# A minibinder for a DUF6314 domain-containing protein

The target was the DUF6314 domain-containing protein from *Coraliomargarita sinensis*.

Target sequence: MIKYLRGVSEDSINEQVFRFLEGEWIVHRRFEGSYRGSFSGKACFASEADTPSNYLYHEQGELIDGENKRFDAKQSYLYRLTEGKLEVLKQDGSAWEAMHVLEFQKQEGIATASHVHLCGDDHYATVYRVDLSRGWELSYTVNGPKKDYRIHTFYSRGTG

Starting binder: MEIDDLRALAERLARERGLDADVRRGVDMSSPSPLDNWAYMVLLTRRGREEEVEIDPDDTEEEAAAAVNRALDVLLA

Here is the predicted structure of the unmutated complex.
């Protein structure tokens, strides 16, 4: 009873993932299929002032495309913790629009969430996999009549 | 315009003013159609002050030179 009541006050898996994401990450990304390339860089989830349920995600590094052209590449999102879910938002002009809505489930130390979107005949699938003891990865898969590519992103901590 | 042509142009214009230039390709992967909307980024430096100017890969050499010179004028002001 007492031990069970203390468990009721524990953070949800979404809250645990949210806290785990904070701070700096080493990022490696591969693009495979009809779109090819790689990215290596760093990312940071930084708390917004006065809004502890939000992180500004900023990523910067080097992209090498399928023709070996090199780009300084950046990427920015808002991560927002709400009751029962974690949202990833993309900026559209002056507003933030939800891109992914995630509800994590934990099994064997791995928290997983997915988001699936259909656009015409194209199927877009995103899977987040979080190992709360070491790091996380993001898989993005697009399948359609004219599209067949995958993006795999691996995050590790910068303490090496 | 190829990156090496832009680099040579930007370095020459900056050197004529006693300043430094660097040229890179840049892309914001959060933007719509990001690899259709990449650009050259010319970084101009004066005594720790920086000015960055974006150059469309389809700009003519004359258009690129004008943009770089305007950014150099800002640094020297």
């Amino acid at each position: 009873m007492i031990k069970y009541l203390r468990g009721v006050s524990e953070d949800s898996i979404n809250e645990q993932v949210f806290r785990f994401l904070e701070g700096e990450w080493i990022v490696h990304r591969r693009f495979e299929g009809s779109y090819r390339g790689s990215f290596s860089g760093k990312a940071c989830f930084a708390s917004e002032a006065d809004t502890p349920s939000n992180y500004l995600y900023h990523e910067q590094g080097e992209l090498i495309d399928g023709e070996n052209k090199r780009f300084d590449a950046k990427q920015s999102y808002l991560y927002r913790l709400t009751e029962g879910k974690l949202e990833v938002l993309k900026q559209d002009g002056s507003a933030w629009e939800a891109m992914h809505v995630l509800e994590f489930q934990k099994q064997e130390g791995i928290a997983t969430a997915s988001h699936v979107h259909l656009c015409g005949d194209d199927h877009y699938a995103t899977v987040y996999r979080v190992d709360l003891s070491r790091g996380w990865e993001l898989s993005y898969t697009v399948n359609g009549p004219k599209k067949d590519y995958r993006i795999h992103t691996f995050y590790s901590r910068g303490t090496g | 315009m190829e990156i090496d042509d832009l680099r040579a142009l930007a370095e020459r214009l900056a050197r004529e003013r006693g300043l430094d230039a660097d040229v890179r390709r840049g892309v914001d992967m959060s933007s719509p159609s990001p690899l259709d909307n990449w650009a050259y980024m010319v970084l101009l430096t004066r005594r720790g002050r920086e000015e960055e100017v974006e150059i469309d890969p389809d700009d003519t050499e004359e258009e690129a030179a004008a943009a770089v010179n305007r950014a150099l004028d800002v640094l020297l002001a």

Every structure and outcome here was computed, and none was measured.

## Trial 1

The p.Met41Tyr/p.Val74Ala variant's predicted grip on the target was tighter than the starting design's, and it became the current lead. Neither position, in the binder's second strand and second helix respectively, touched the target steadily before or after, so the contacts left the gain unexplained.

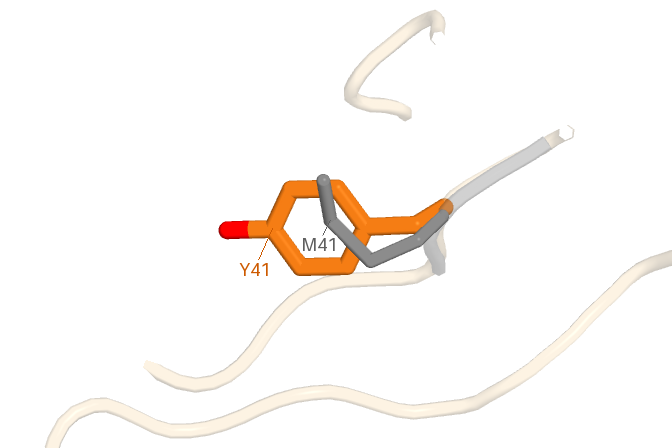
Close-up of p.Met41Tyr, with the old side chain gray and the new one orange; target residues, blue in these views, are too distant to appear. Here and below, any dashes link polar atoms that lie close in one sampled model; the discussion ignores those that don't recur across predictions.

## Trial 2

p.Arg25Lys/p.Val27Ala yielded a binder predicted to grip far less firmly than the current lead. In the binder's first strand, Arg25 had lain against target Lys69 and Phe71, and Val27 against Phe71 and Ala73, while their backbones paired with target Asp72 and Lys74. The variant could not be placed reliably. Shortening both side chains may have undermined that strand pairing.

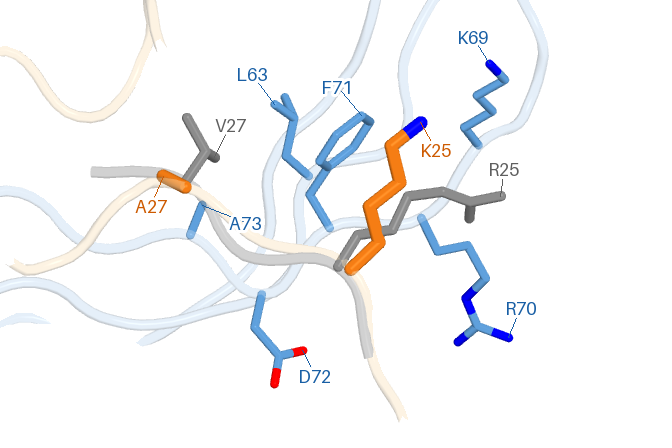
p.Arg25Lys/p.Val27Ala laid onto the earlier pose, near target Leu63 and Lys69 through Ala73.

## Trial 3

p.Gly26His/p.Leu35Asn was an affinity-reducing change in the model. First-strand Gly26 had only grazed target Phe71 and Asp72, whereas histidine rested on Lys74. In the binder's loop, Asn35 met target Tyr35 as leucine had. Binder Met29 gained packing, but Arg24 lost its packing against target Asp72. Neither mutation could be blamed individually.

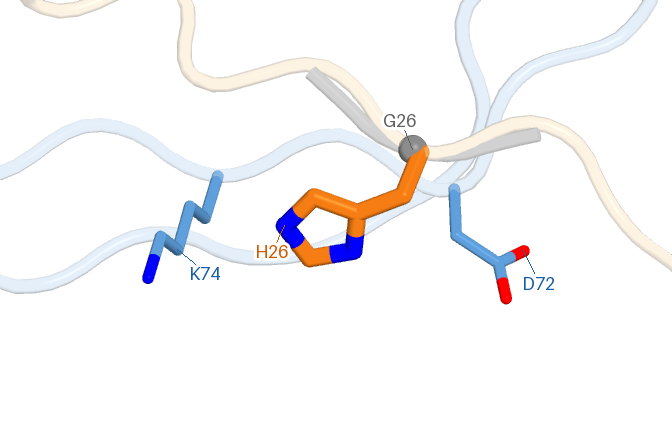
p.Gly26His beside target Asp72 and Lys74.

## Trial 4

The p.Val27Leu/p.Leu35Val variant was predicted to bind much less tightly than the current lead. Its placement was too uncertain to say what became of Val27's strand contacts or Leu35's packing on target Tyr35. Both swaps preserved hydrophobicity, which suggested that shape mattered at one or both sites.

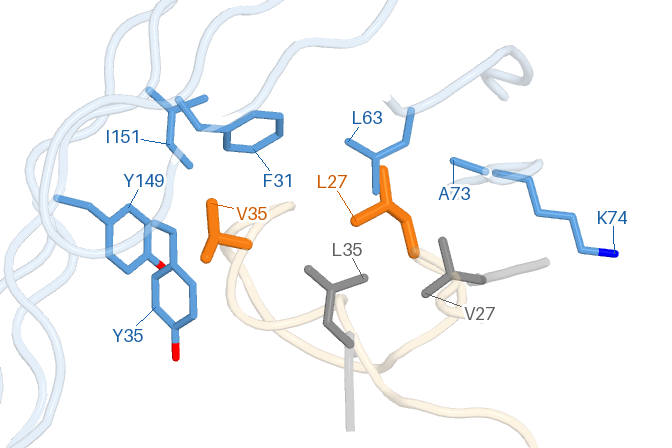
p.Val27Leu/p.Leu35Val with target residues including Phe31, Tyr35, Leu63 and Ala73.

## Trial 5

Set against the current lead, p.Glu54Tyr had worse predicted binding. Neither side chain at this position in the binder's third strand held a target contact. Binder Arg24 stopped packing on target Asp72, but nothing evident linked that loss to the mutation.

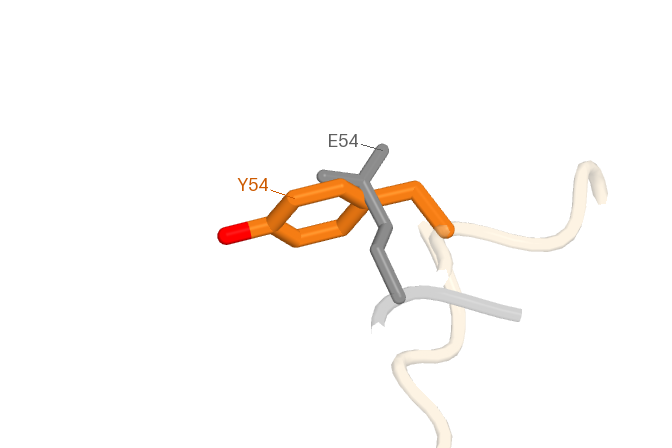
p.Glu54Tyr, with no target residue close enough to draw.

## Trial 6

The p.Pro32Gln/p.Leu35Gly variant's modelled grip was tighter, making it the current lead. Loop position 32 had no steady contact either way, and Gly35 merely brushed target Tyr35, where leucine had packed. Nearby, binder Met29 settled against target Phe39 and Ala73 and formed a backbone hydrogen bond to Gln75. Removing a proline and adding a glycine may have let the loop seat better, though their contributions were not separated.

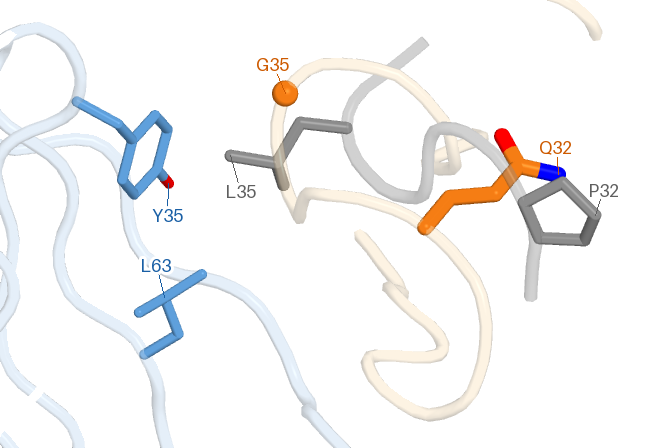
p.Pro32Gln/p.Leu35Gly near target Tyr35 and Leu63.

## Trial 7

p.Arg25Lys alone yielded a binder expected to grip far less firmly than the current lead, and no dependable pose emerged. Lysine kept the charge, so charge was evidently not enough. Arginine's flat guanidinium group may have suited the surface formed by target Lys69 and Phe71, and it offers more hydrogen-bond donors.

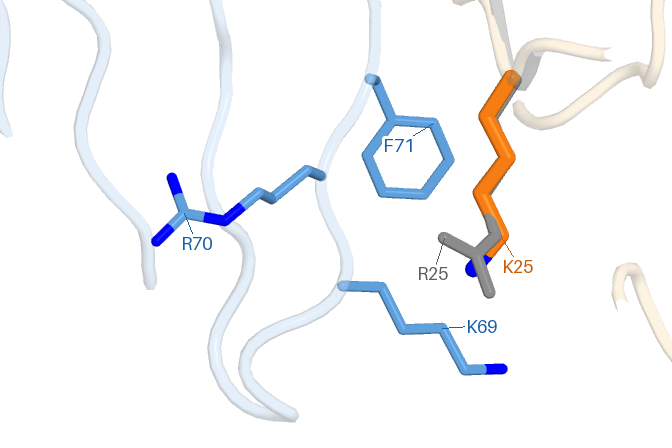
p.Arg25Lys laid onto the earlier pose, beside target Lys69, Arg70 and Phe71.

## Trial 8

p.Arg25Glu/p.Val27Ser sharply reduced predicted affinity and left the binder's position unresolved. Glutamate brought negative charge to the position paired with target Asp72, while serine removed the hydrophobic cover over target Phe71 and Ala73. Either could have destabilized the strand's fit.

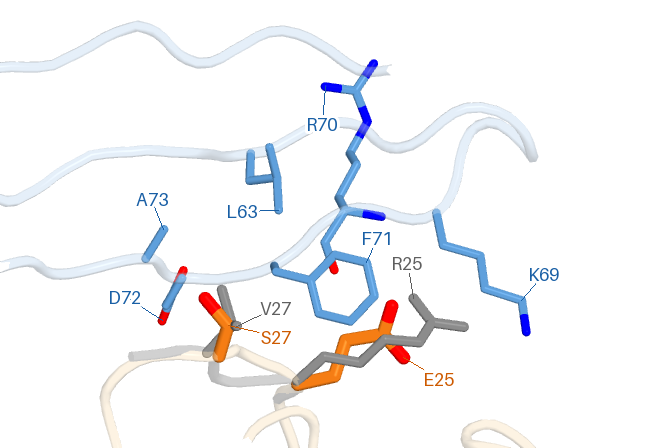
p.Arg25Glu/p.Val27Ser laid onto the earlier pose, near target Leu63 and Lys69 through Ala73.

## Trial 9

The p.Arg25Glu/p.Pro34Glu variant bound less tightly than the current lead in the prediction, and its pose shifted. Glu25 scarcely reached target Asp72, losing arginine's packing and backbone pairing. In the loop, Pro34 had rested on target Phe31 and Tyr35; glutamate instead made a backbone hydrogen bond to Lys147. New contacts, including binder Ile3 on target Phe71, apparently did not compensate.

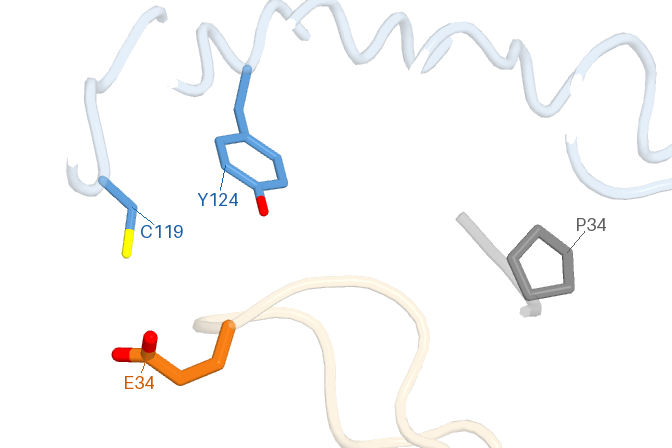
p.Pro34Glu near target Cys119 and Tyr124, with the old binder laid onto the new pose.

## Trial 10

Predicted binding for p.Val27Ile/p.Pro34Arg was worse than for the current lead, again with a shifted pose. Ile27 retained the backbone pairing and the contact with target Phe71, but lost Ala73. Arg34 found no stable partner to replace proline's aromatic neighbors. Both sites seemed to prefer their compact, nonpolar originals, although the effects were confounded.

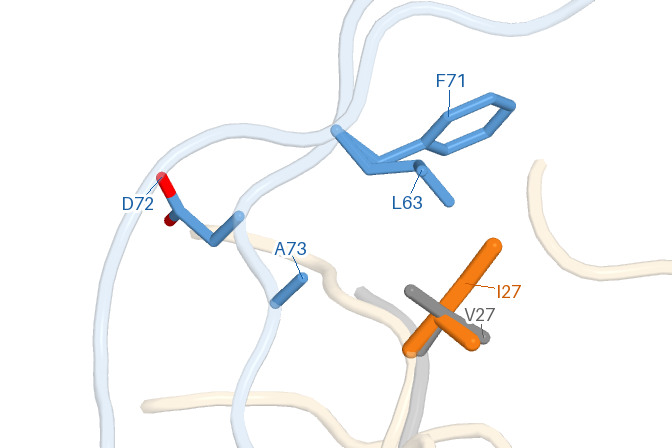
p.Val27Ile among target Leu63, Phe71, Asp72 and Ala73.

## Trial 11

The p.Arg25Leu/p.Ser30Leu variant's computed grip was far looser than the current lead's. Leu25 kept only a glancing contact with target Asp72. In the loop, Ser30 had hydrogen-bonded to the backbone of target Ser76 and, through its own backbone, to Tyr77; leucine, lacking the hydroxyl, just skimmed Lys90. The paired segment had probably loosened at both ends.

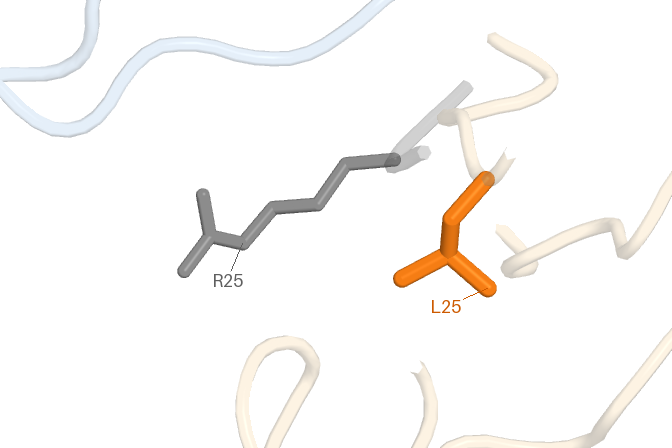
p.Arg25Leu, with the old binder laid onto the new pose and no target residue in range.

## Trial 12

p.Glu52Arg yielded a binder predicted to grip more firmly, and it became the current lead. Third-strand Glu52 had made no lasting contact, whereas arginine packed against target Lys74 despite their like charges. Binder Ile3 took up contact with target Phe71 as Trp38 left it, Asp4 formed a salt bridge with target Lys69, and Met29 reached target Leu63. The benefit plausibly came from this broader reseating.

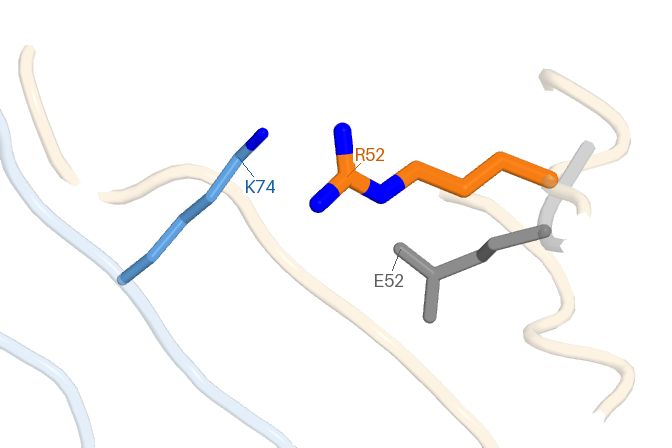
p.Glu52Arg beside target Lys74, with the old binder laid onto the new pose.

## Trial 13

p.Ile3Leu/p.Glu54Tyr was a strongly affinity-reducing change in the model, with no trustworthy pose. Ile3, in the binder's first helix, had packed on target Phe71, while Glu54 had no steady partner. Since p.Glu54Tyr had already hurt an earlier design, the loss could not be pinned on leucine.

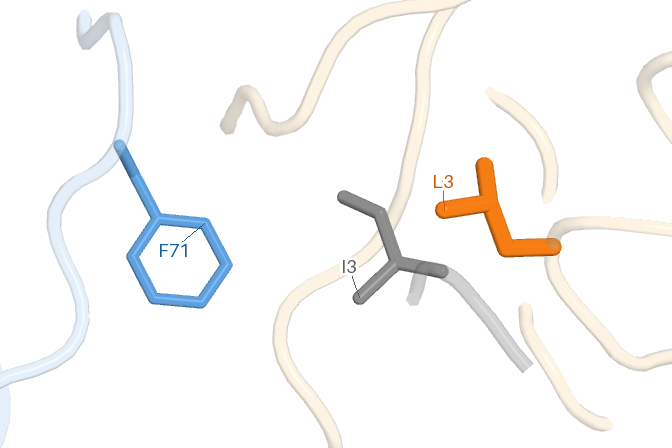
p.Ile3Leu beside target Phe71.

## Trial 14

The p.Ile3Leu/p.Asp36Glu variant was predicted to bind far less tightly than the current lead. Leu3 did not retain the contact with target Phe71, and loop position 36 had no consistent contact with either acid. Binder Asp4's salt bridge to target Lys69 and Arg25's hydrogen bond to the target Arg70 backbone also disappeared, suggesting that the first helix and strand had moved.

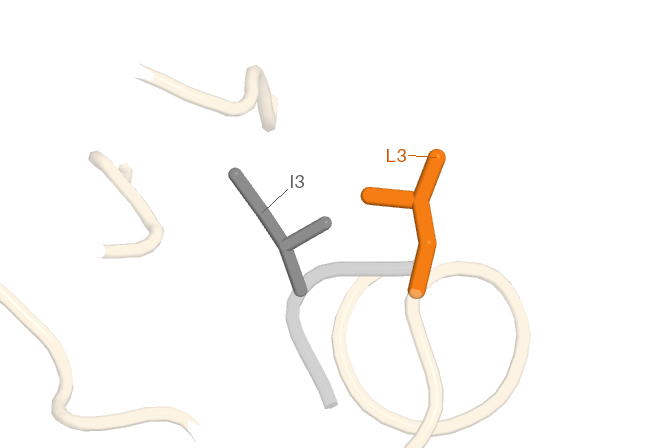
p.Ile3Leu, with the old binder laid onto the new pose and no target residue nearby.

## Trial 15

Against the current lead, p.Ser30Glu/p.Arg52His had much worse predicted binding. Glu30 lost serine's hydrogen bonds to target Ser76 and Tyr77, and the shorter His52 no longer held Lys74. The pose shifted, and binder Ile3 and Asp4 lost their contacts. As with leucine earlier, a larger residue at position 30 may have fitted poorly against the target backbone, but neither replacement was tested alone.

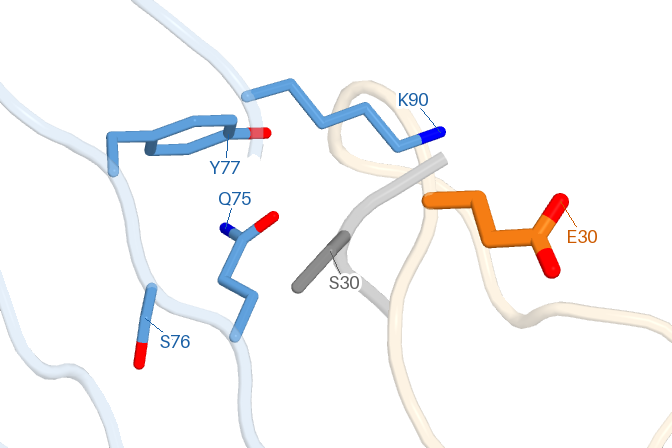
p.Ser30Glu near target Gln75, Ser76, Tyr77 and Lys90.

## Trial 16

The p.Asp36Glu variant's predicted grip was far looser than the current lead's. Neither residue engaged the target steadily, yet the Ile3, Asp4 and Arg25 contacts lost in trial 14 vanished again, so that earlier decline need not have come from leucine. Aspartate's shorter side chain may have helped shape the binder's loop.

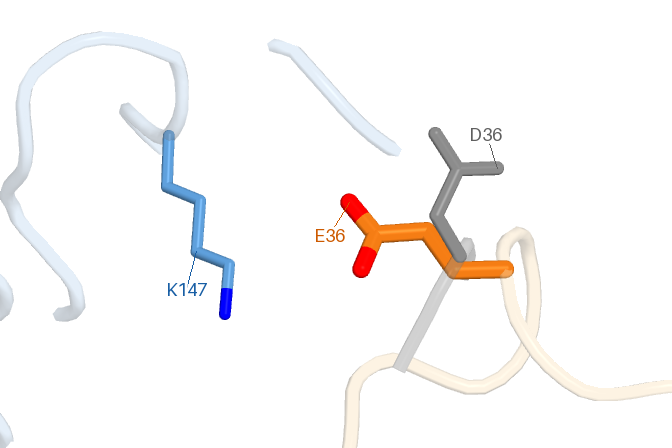
p.Asp36Glu near target Lys147.

## Trial 17

p.Gln32Arg/p.Ser33Gln yielded a binder modelled to grip much less firmly than the current lead. In that lead, loop residue Gln32 had come to hydrogen-bond with target Tyr77 and, through its backbone, Tyr149, while packing on Met99 and Tyr140. Arginine kept only Met99. Position 33 remained peripheral, just touching target Lys147 and losing its slight contact with Tyr149, so the lost glutamine network seemed the likelier cause.

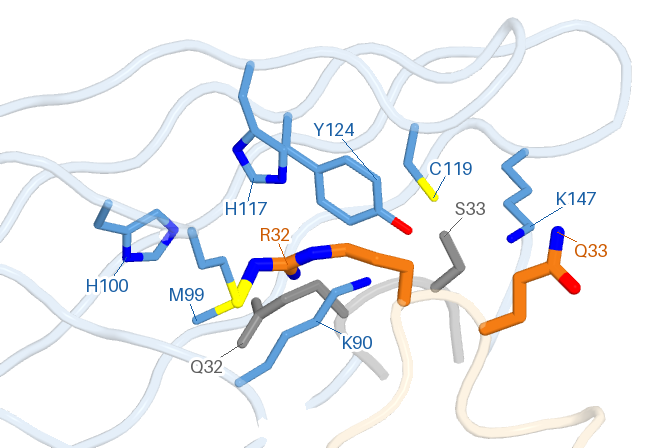
p.Gln32Arg/p.Ser33Gln with target residues including Lys90, Met99, Tyr124 and Lys147.

## What the target wants

The best design came from trial 12 and carried p.Pro32Gln/p.Leu35Gly/p.Met41Tyr/p.Glu52Arg/p.Val74Ala. Its interface was modelled with confidence, and its predicted binding was far better than the starting design's.

Final binder: MEIDDLRALAERLARERGLDADVRRGVDMSSQSPGDNWAYYVLLTRRGREERVEIDPDDTEEEAAAAVNRALDALLA

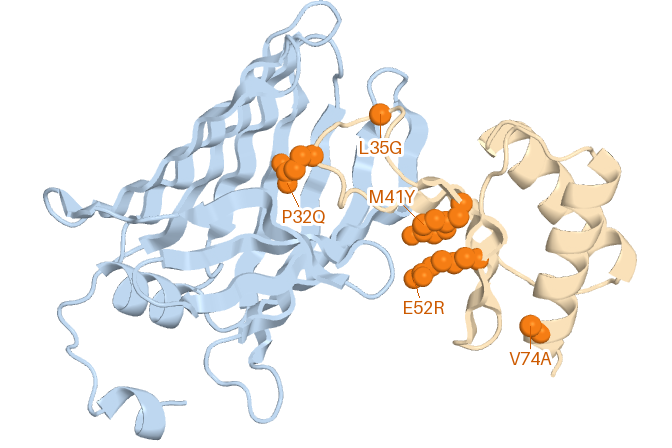
The final complex, with the target pale blue, the binder pale orange and the side chains that differ from the start as orange spheres.

The predictions favored a binder strand paired with target Asp72 and Lys74, carrying arginine at 25 against target Lys69 and Phe71 and a compact valine at 27 over Phe71 and Ala73. Binder Arg24 and Asp4 supplied salt bridges to target Asp72 and Lys69, Ile3 covered Phe71, and Tyr41 and Arg52 lay against Lys74.

In the binder's loop, they favored hydrophobic Met29 on target Phe39, Leu63 and Ala73, a small hydroxyl at 30, a neutral amide at 32, and Pro34 and Trp38 against target Phe31 and Tyr35, with glycine at 35. Most of these preferences rested on paired mutations or on contacts alone.

The predictions argued against replacing Arg25, resizing Val27, enlarging Ser30, putting charge at 34 or placing tyrosine at 54. Even conservative swaps deserved caution: p.Arg25Lys and p.Asp36Glu each caused a large predicted loss alone, the latter without any steady target contact of its own.